A tryptophan, set among histidines, tyrosines and acidic side chains, is the landmark of this site on the N-terminal domain of a bacterial mycothiol maleylpyruvate isomerase. A 93-residue minibinder meets the site with its third and fourth helices and a C-terminal loop. All structures and outcomes here are computed predictions, and none has been measured.

Target sequence: MNKAELLKRLAENRDQLNVLLEGVPEEELIKPGAYGEWSVKDVLEHISRWESELIKVLYQAAQGAEPESEVFNPEYLKVNDVWFQESKDRPLERVMDDFQSARKQLIRRMTDFPEKQLTTPGVYPWMKKHALIVLLKDIALEHEEEHLEGLKTWRAALKS

Starting binder: EETYEEVVQKLARIAERYGSDPEVRRDLRAFLETDDPDEAYRLAKKIARKLYRSMMRQGASDEEKYEALRLAERIAILLARLDDDFIPYAPII

Computed backbone of the complex, before any changes:
Amino acid sequence: MNKAELLKRLAENRDQLNVLLEGVPEEELIKPGAYGEWSVKDVLEHISRWESELIKVLYQAAQGAEPESEVFNPEYLKVNDVWFQESKDRPLERVMDDFQSARKQLIRRMTDFPEKQLTTPGVYPWMKKHALIVLLKDIALEHEEEHLEGLKTWRAALKS
Amino acid sequence: EETYEEVVQKLARIAERYGSDPEVRRDLRAFLETDDPDEAYRLAKKIARKLYRSMMRQGASDEEKYEALRLAERIAILLARLDDDFIPYAPII
């Protein structure tokens, strides 16, 4: 997968997610239960938090630094819960604004990141034998795809 | 204190109880057979995600629903101890 293909899929999936939420009343977006104990708002915050971690990774890599990011913390369930507890009372409007802004910033960072540095294995010692784009594919693209599938199920049940 | 093999067996037992789906069974078989840590991790995440969805459909408790996800996390930590080339980046769900 190259940068252009990844950017295209990110845009397509985000468009589907945004369409899915159109016209849904705020009370349904903040109601717990869309994903386990989480509301849709909580899912959007969760996606945004992990995207913000990727933005940090790209920035620090571009500066020649080893990233300091939860991306490299395998105890992700604790991280998710800490972020949920911090954010569960944030107003929907703020969460939605951050959701759109985090994606815009991620796209800008990816666009400005040199193709070879992103796609060549072994460029960054802290990625060992892997190319940096692997993190973007897993944590931005595939992660959002999993939640998009869950939100489609939630949305279908909402109509019934 | 848990060994990698012990964690793997716990995941397999959960999959046996909640994973009647042929895809889960194929993924579990591949997971048990692979000696590639990156493939093992990919399959563990895939299995955990599918088990979570299956547990939701079957009305499992919150504790049960997150058990497979916790085991995937444990697998990442143990693989990092066993293989210097493994990167235990967050298995985001």
């Amino acid at each position: 997968m190259n940068k252009a293909e990844l950017l295209k899929r990110l845009a397509e999936n985000r468009d589907q997610l945004n369409v899915l939420l159109e016209g849904v009343p705020e009370e349904e977006l903040i109601k717990p239960g869309a994903y386990g104990e989480w509301s849709v708002k909580d899912v959007l915050e969760h996606i945004s938090r992990w995207e913000s971690e990727l933005i940090k990774v790209l920035y620090q890599a571009a500066q020649g630094a080893e990233p300091e990011s939860e991306v490299f913390n395998p105890e992700y369930l604790k991280v998710n819960d800490v972020w949920f507890q911090e954010s569960k009372d944030r107003p929907l409007e703020r969460v939605m604004d951050d959701f759109q802004s985090a994606r815009k910033q991620l796209i800008r960072r990816m666009t400005d990141f040199p193709e070879k540095q992103l796609t060549t294995p072994g460029v960054y010692p802290w990625m060992k034998k892997h190319a940096l784009i692997v993190l973007l594919k897993d944590i931005a693209l595939e992660h959002e795809e999993e939640h998009l599938e869950g939100l489609k199920t939630w949305r279908a049940a909402l109509k019934s | 204190e848990e060994t990698y093999e012990e964690v793997v067996q716990k995941l397999a037992r959960i999959a046996e109880r909640y994973g009647s789906d042929p895809e889960v069974r194929r993924d579990l078989r591949a997971f048990l057979e692979t000696d590639d840590p990156d493939e093992a991790y990919r399959l563990a995440k895939k299995i955990a995600r599918k088990l979570y969805r299956s547990m939701m459909r079957q009305g499992a408790s919150d504790e049960e629903k997150y058990e497979a996800l916790r085991l995937a996390e444990r697998i990442a930590i143990l693989l990092a101890r066993l293989d210097d080339d493994f990167i235990p980046y967050a298995p985001i769900i």

The tryptophan is the target's W50, and the binder's loop lies against it. Each mutant carries one substitution in the parent sequence, meaning the best binder so far, and is judged against that parent.

## Mutant 1: R70K

R70K, in the binder's helix 4, makes little difference to the calculation, and the parent sequence stays. Arginine rests against the target's L77, and lysine does the same. Both carry a positive charge on a long aliphatic stem, and either stem is presumably an adequate neighbor for a leucine.

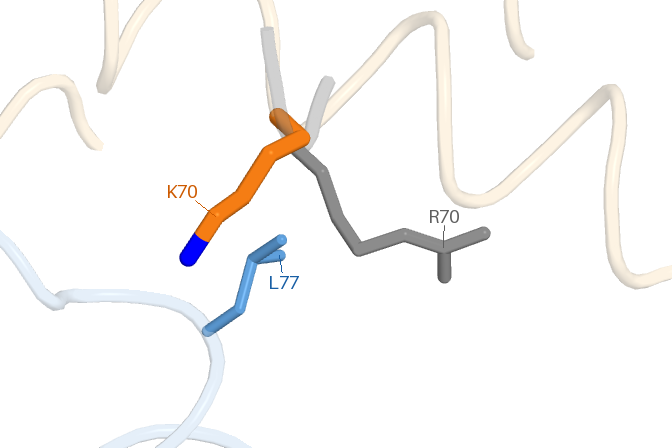
R70K beside the target's L77, with the old side chain in gray, the new one in orange and the target residue in blue. Each close-up shows one of several predicted models, with close polar atoms joined by dashes; the discussion ignores those that don't recur across predictions.

## Mutant 2: E73Q

E73Q, also in helix 4, is favored by the calculation and enters the parent sequence. The glutamate lies against the target's E75 and Y76, putting two negative charges close together. Glutamine hydrogen-bonds to E75 and to the backbone of Y76 and L77, and it touches the whole target stretch from P74 to L77. The likely explanation is that an amide of nearly the same shape removes the repulsion and supplies a donor group that the carboxylate lacks.

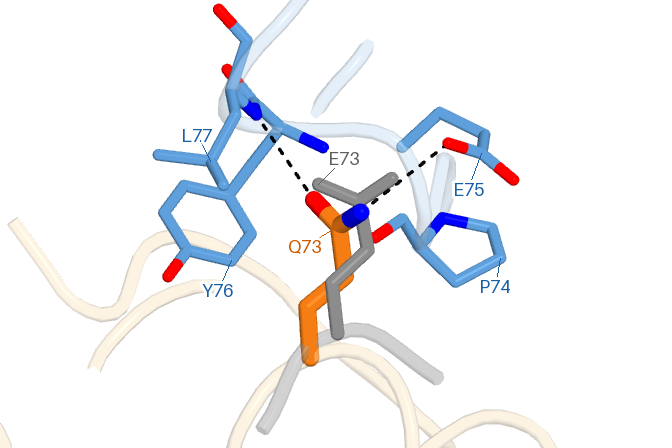
E73Q with the target's P74, E75, Y76 and L77.

## Mutant 3: P88F

In the C-terminal loop, P88F is strongly disfavored, so proline stays. Proline contacts the target's P74, while phenylalanine reaches F72 and N73 as well. Meanwhile the binder's Q73 trades its hydrogen bonds to the backbone of target Y76 and L77 for one to that of P74. The wider contact may be poor compensation for losing proline's restraint on the loop.

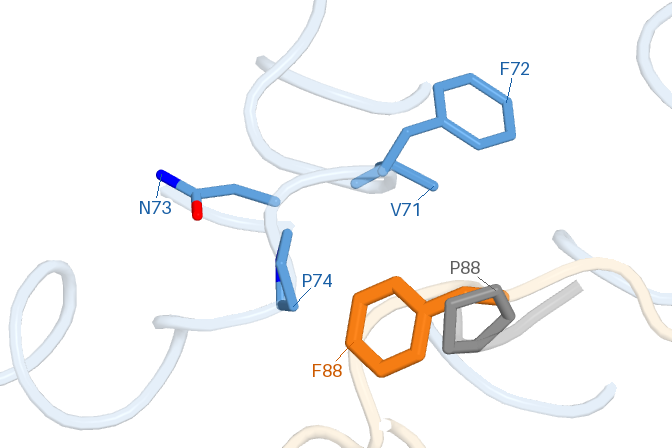
P88F with the target's V71, F72, N73 and P74.

## Mutant 4: A90E

The loop substitution A90E is heavily disfavored by the calculation and is dropped. Alanine nestles against the target's W50 and Y76 and makes a main-chain hydrogen bond with the backbone of V71. Glutamate loses all of this and ends up near the target's acidic D138 and E142, and the salt bridge from binder K45 to D138 disappears. Both bulk and charge probably count against it.

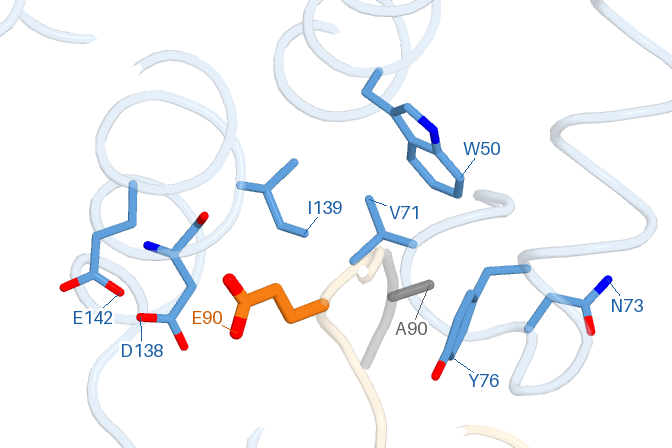
A90E among target residues including W50, V71, Y76, D138 and E142.

## Mutant 5: I92Q

Near the end of the loop, I92Q is disfavored by a wide margin, leaving the parent sequence unchanged. Isoleucine leans on the target's Y76, whereas glutamine finds no lasting partner. The binder's Q73 also loses touch with target P74. A flexible, polar side chain seems a poor substitute for a branched hydrocarbon against the tyrosine.

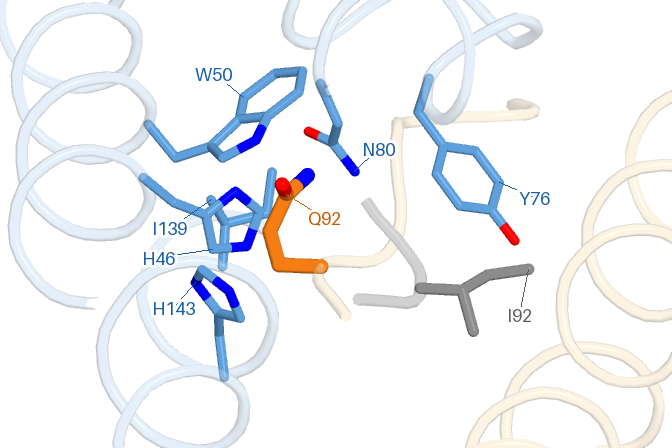
I92Q with the target's H46, W50, Y76, N80, I139 and H143.

## Mutant 6: L69M

L69M, in helix 4, is disfavored and is not kept. Either residue touches the target's L77 and hydrogen-bonds through its backbone to Y76, so the local contacts do not explain the result. The one loss is elsewhere, between binder D85 and target K129.

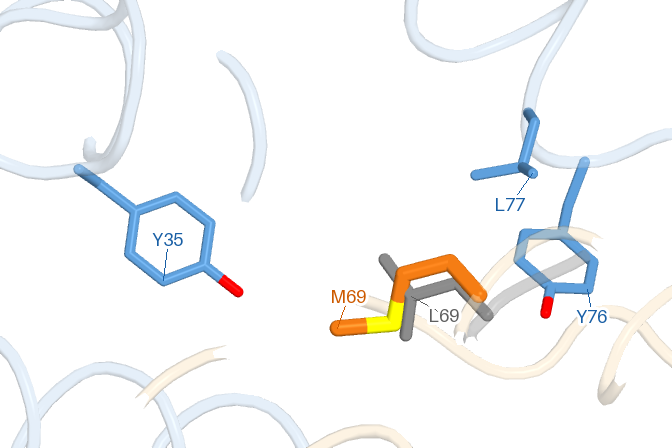
L69M with the target's Y35, Y76 and L77.

## Mutant 7: Y66R

Y66R, a turn earlier in helix 4, gives a mutant that the calculation favors, and it becomes the parent sequence. Tyrosine lies against the target's L77; arginine instead forms a salt bridge with its D81. The charge pair appears to be worth more than the ring contact, perhaps because the binder's L69 and Q73 already cover L77. The gain comes even though binder I93 loses contact with target H147.

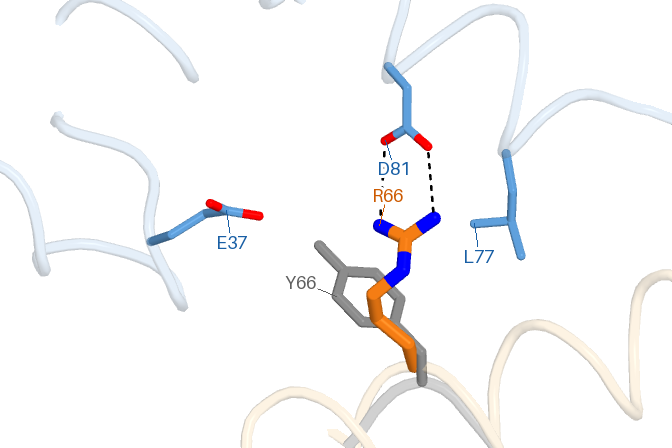
Y66R with the target's E37, L77 and D81.

## Mutant 8: P91S

Back in the loop, P91S is strongly disfavored and is discarded. Proline sits among the target's W50, Y76, I139 and H143, a largely aromatic pocket suited to its nonpolar ring. Serine touches only D138. The effect extends to binder helix 4, where R66, L69 and Q73 lose polar links to target D81, Y76 and E75, respectively. This suggests that the proline both fills the pocket and helps seat the binder.

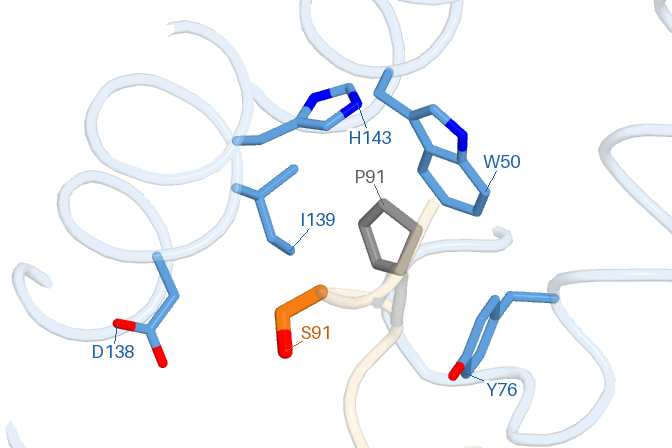
P91S with the target's W50, Y76, D138, I139 and H143.

## Mutant 9: P88F

P88F, now on the parent sequence carrying R66, is disfavored again, though less severely, and is left out. Phenylalanine once more adds the target's F72 and N73 to proline's contact with P74. This time its binder neighbors give way: I87 loses target F72, and Y89 loses target V71. In both backgrounds the large ring seems to gain its contacts at the expense of others.

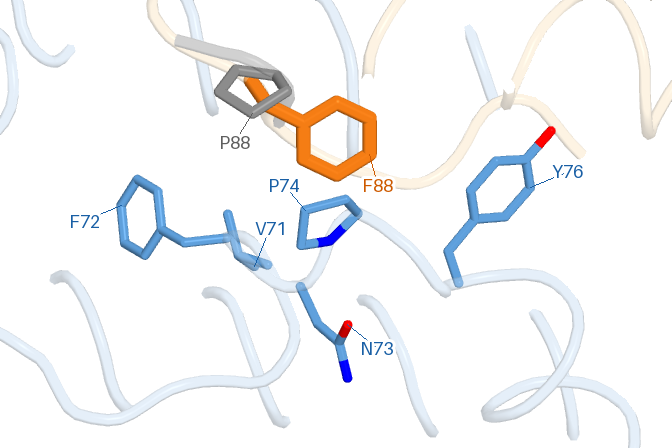
P88F with the target's V71, F72, N73, P74 and Y76.

## Mutant 10: I92V

Shortening a loop side chain by one carbon, I92V is disfavored by the calculation, and isoleucine stays. Valine gives up the target's Y76 for W50, I139 and H143, while binder P88 comes away from target P74. Hydrophobic character alone is apparently not enough, and isoleucine's extra reach may let it meet Y76 without shifting the loop.

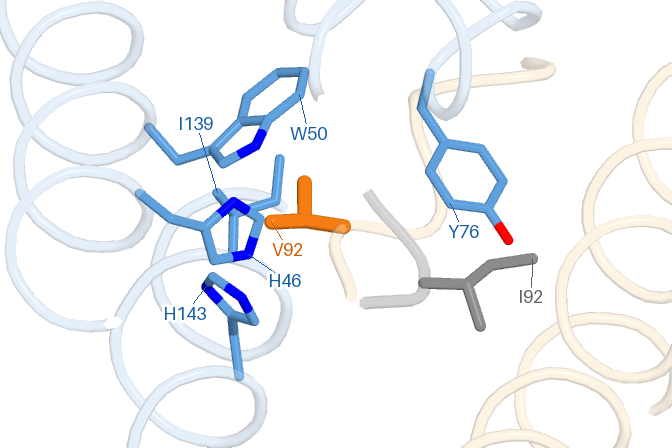
I92V with the target's H46, W50, Y76, I139 and H143.

## Mutant 11: D62R

The charge reversal D62R, early in helix 4, is favored and joins the parent sequence. The aspartate has no persistent target contact in the parent, although in the starting binder it lies near the target's like-charged E37. Arginine rests against E37, and binder M56 picks up target G36. The arginine shows no salt bridge of its own, so the benefit plausibly comes from added contact and a better match of charge.

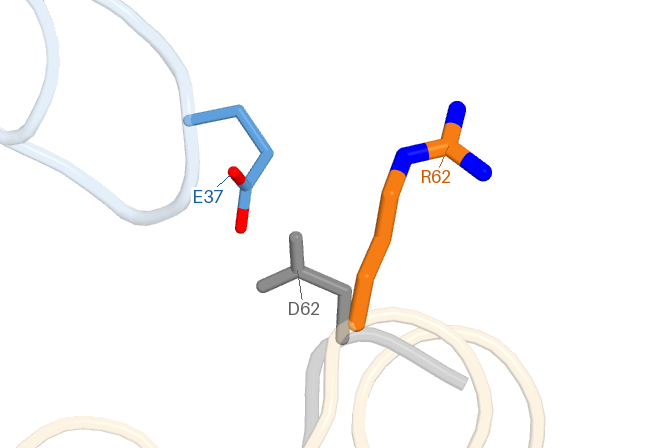
D62R beside the target's E37.

## Mutant 12: K50R

With K50R, in helix 3, the calculation shows no real preference, and lysine is retained. Neither side chain holds a contact with the target, and the charge is conserved, so there is presumably little for the interface to respond to.

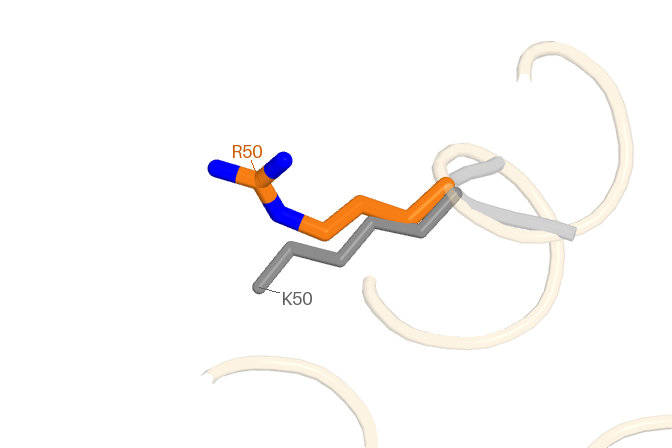
K50R, with no target residue near enough to be drawn.

## Mutant 13: P91S

On the parent sequence that now includes R62, P91S is again disfavored, by less than before, and proline remains. Its contacts with the target's W50, Y76, I139 and H143 give way to a glancing approach to Y76 and D138. The backbones of binder L69 and I93 also lose their hydrogen bonds to target Y76 and N80, respectively. Serine again looks too small and polar for this pocket.

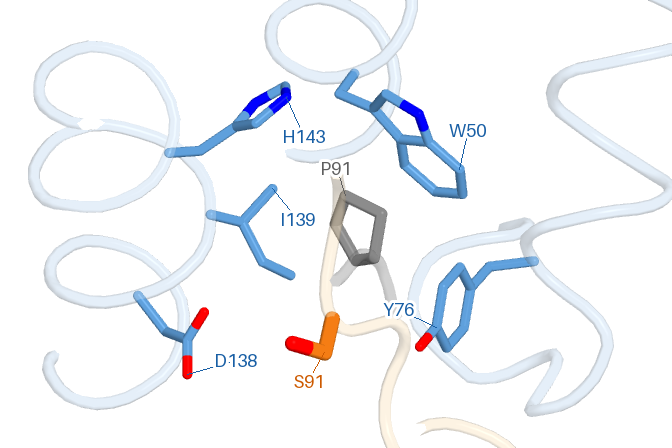
P91S among the target's W50, Y76, D138, I139 and H143.

## Mutant 14: M56H

M56H, in helix 3, is sharply disfavored and goes no further. Methionine lies across the target's Y35 and G36, but histidine keeps only G36. Contacts shift elsewhere too, with binder R53 losing target E149 and the loop gaining some partners while losing others. A rigid, polar ring probably cannot mold itself to Y35 as the flexible thioether does.

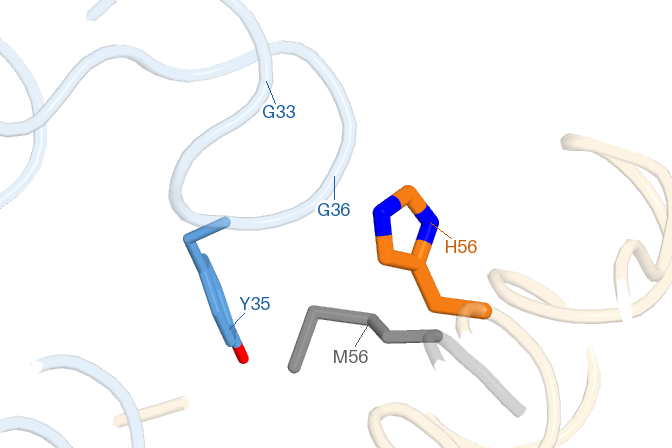
M56H with the target's G33, Y35 and G36.

## Mutant 15: I92E

I92E puts an acid in the loop, and the calculation strongly disfavors it, so the parent sequence stands. Glutamate leaves the target's Y76 for W50, I139 and H143, and its backbone hydrogen-bonds to H46 and H143. In the process, binder P91 loses target W50 and binder P88 loses target P74. A carboxylate in largely nonpolar surroundings is probably costly. Glutamine, valine and glutamate all forfeit the Y76 contact, and the polar ones fare worst.

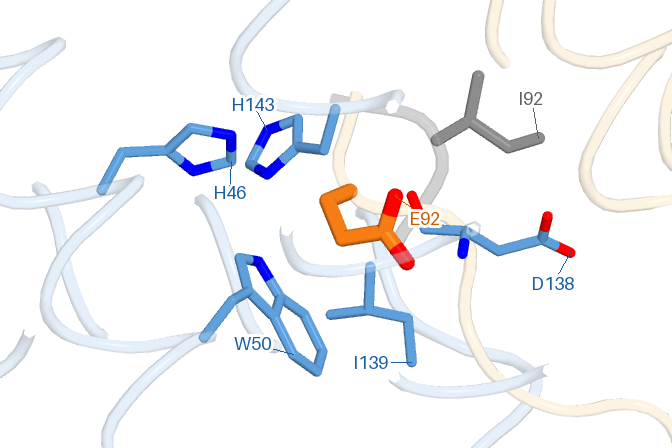
I92E, with the old binder laid onto the new pose, beside the target's H46, W50, D138, I139 and H143.

## Mutant 16: Y52F

In helix 3, Y52F is neither clearly favored nor disfavored, and tyrosine is kept. Both rings rest on the target's Y35 and G36, which suggests that the ring does the work and the hydroxyl is dispensable. A new contact between binder D38 and target H130 brings no evident advantage.

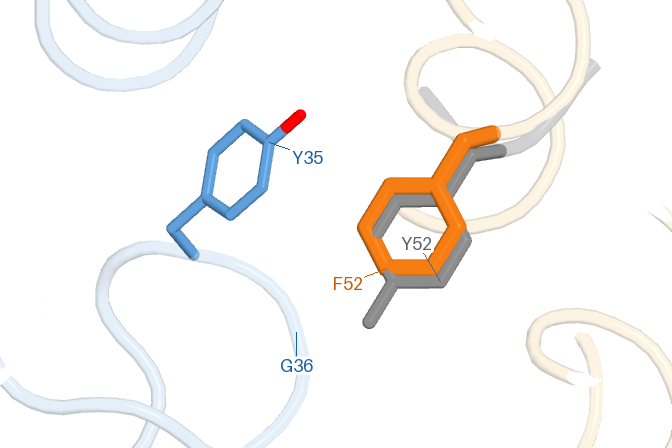
Y52F with the target's Y35 and G36.

## Mutant 17: I93A

At the binder's C terminus, I93A is heavily disfavored by the calculation and is not adopted. Isoleucine hydrogen-bonds through its backbone to the target's N80, whereas alanine only grazes Y35, W38, H46, N80, H143 and H147. Binder M56 also loses target G36. Alanine has the same backbone groups, so the larger side chain may serve to hold the terminus in position.

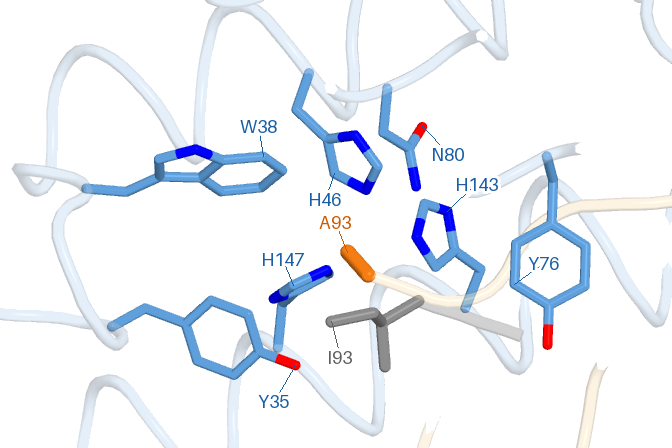
I93A with the target's Y35, W38, H46, Y76, N80, H143 and H147.

## The resulting binder

The best design carries E73Q, Y66R and D62R. The calculation strongly favors it over the starting binder and predicts its interface with confidence.

Final sequence: EETYEEVVQKLARIAERYGSDPEVRRDLRAFLETDDPDEAYRLAKKIARKLYRSMMRQGASREEKREALRLAQRIAILLARLDDDFIPYAPII

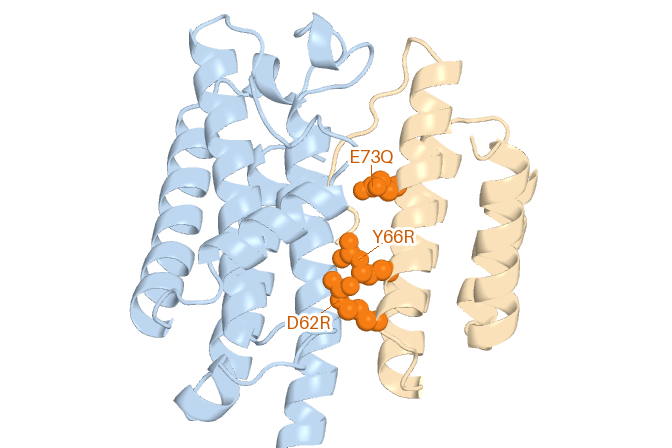
The whole final complex, with the target in pale blue, the binder in pale orange and the side chains that differ from the start as orange spheres.

## What this target wants from a binder

Along binder helix 4, the predictions favor side chains that complement the target's acids: arginine at 62 beside E37, arginine at 66 paired with D81, and a neutral amide at 73 that bonds to E75 and the adjoining backbone. Leucine is preferred to methionine at 69. The final model also has salt bridges from binder D38, K45, R53 and K65 to target K129, D138, E146 and E37, respectively, though no mutant tests them.

In the binder's loop, the predictions favor nonpolar residues of particular shapes: proline at 88 against target P74, alanine at 90 and proline at 91 against target W50 and Y76, isoleucine at 92 on Y76, and isoleucine over alanine at 93. On binder helix 3, they favor methionine over histidine at 56 and accept either tyrosine or phenylalanine at 52, both positions covering the target's Y35 and G36.

The things to avoid are acids facing the target's carboxylates, polar side chains at binder positions 56 and 90 to 92, a bulky ring at 88, and shorter replacements for the isoleucines at 92 and 93. A residue that touches more of this target can still lower predicted binding, so each new contact should be weighed against what the rest of the binder loses.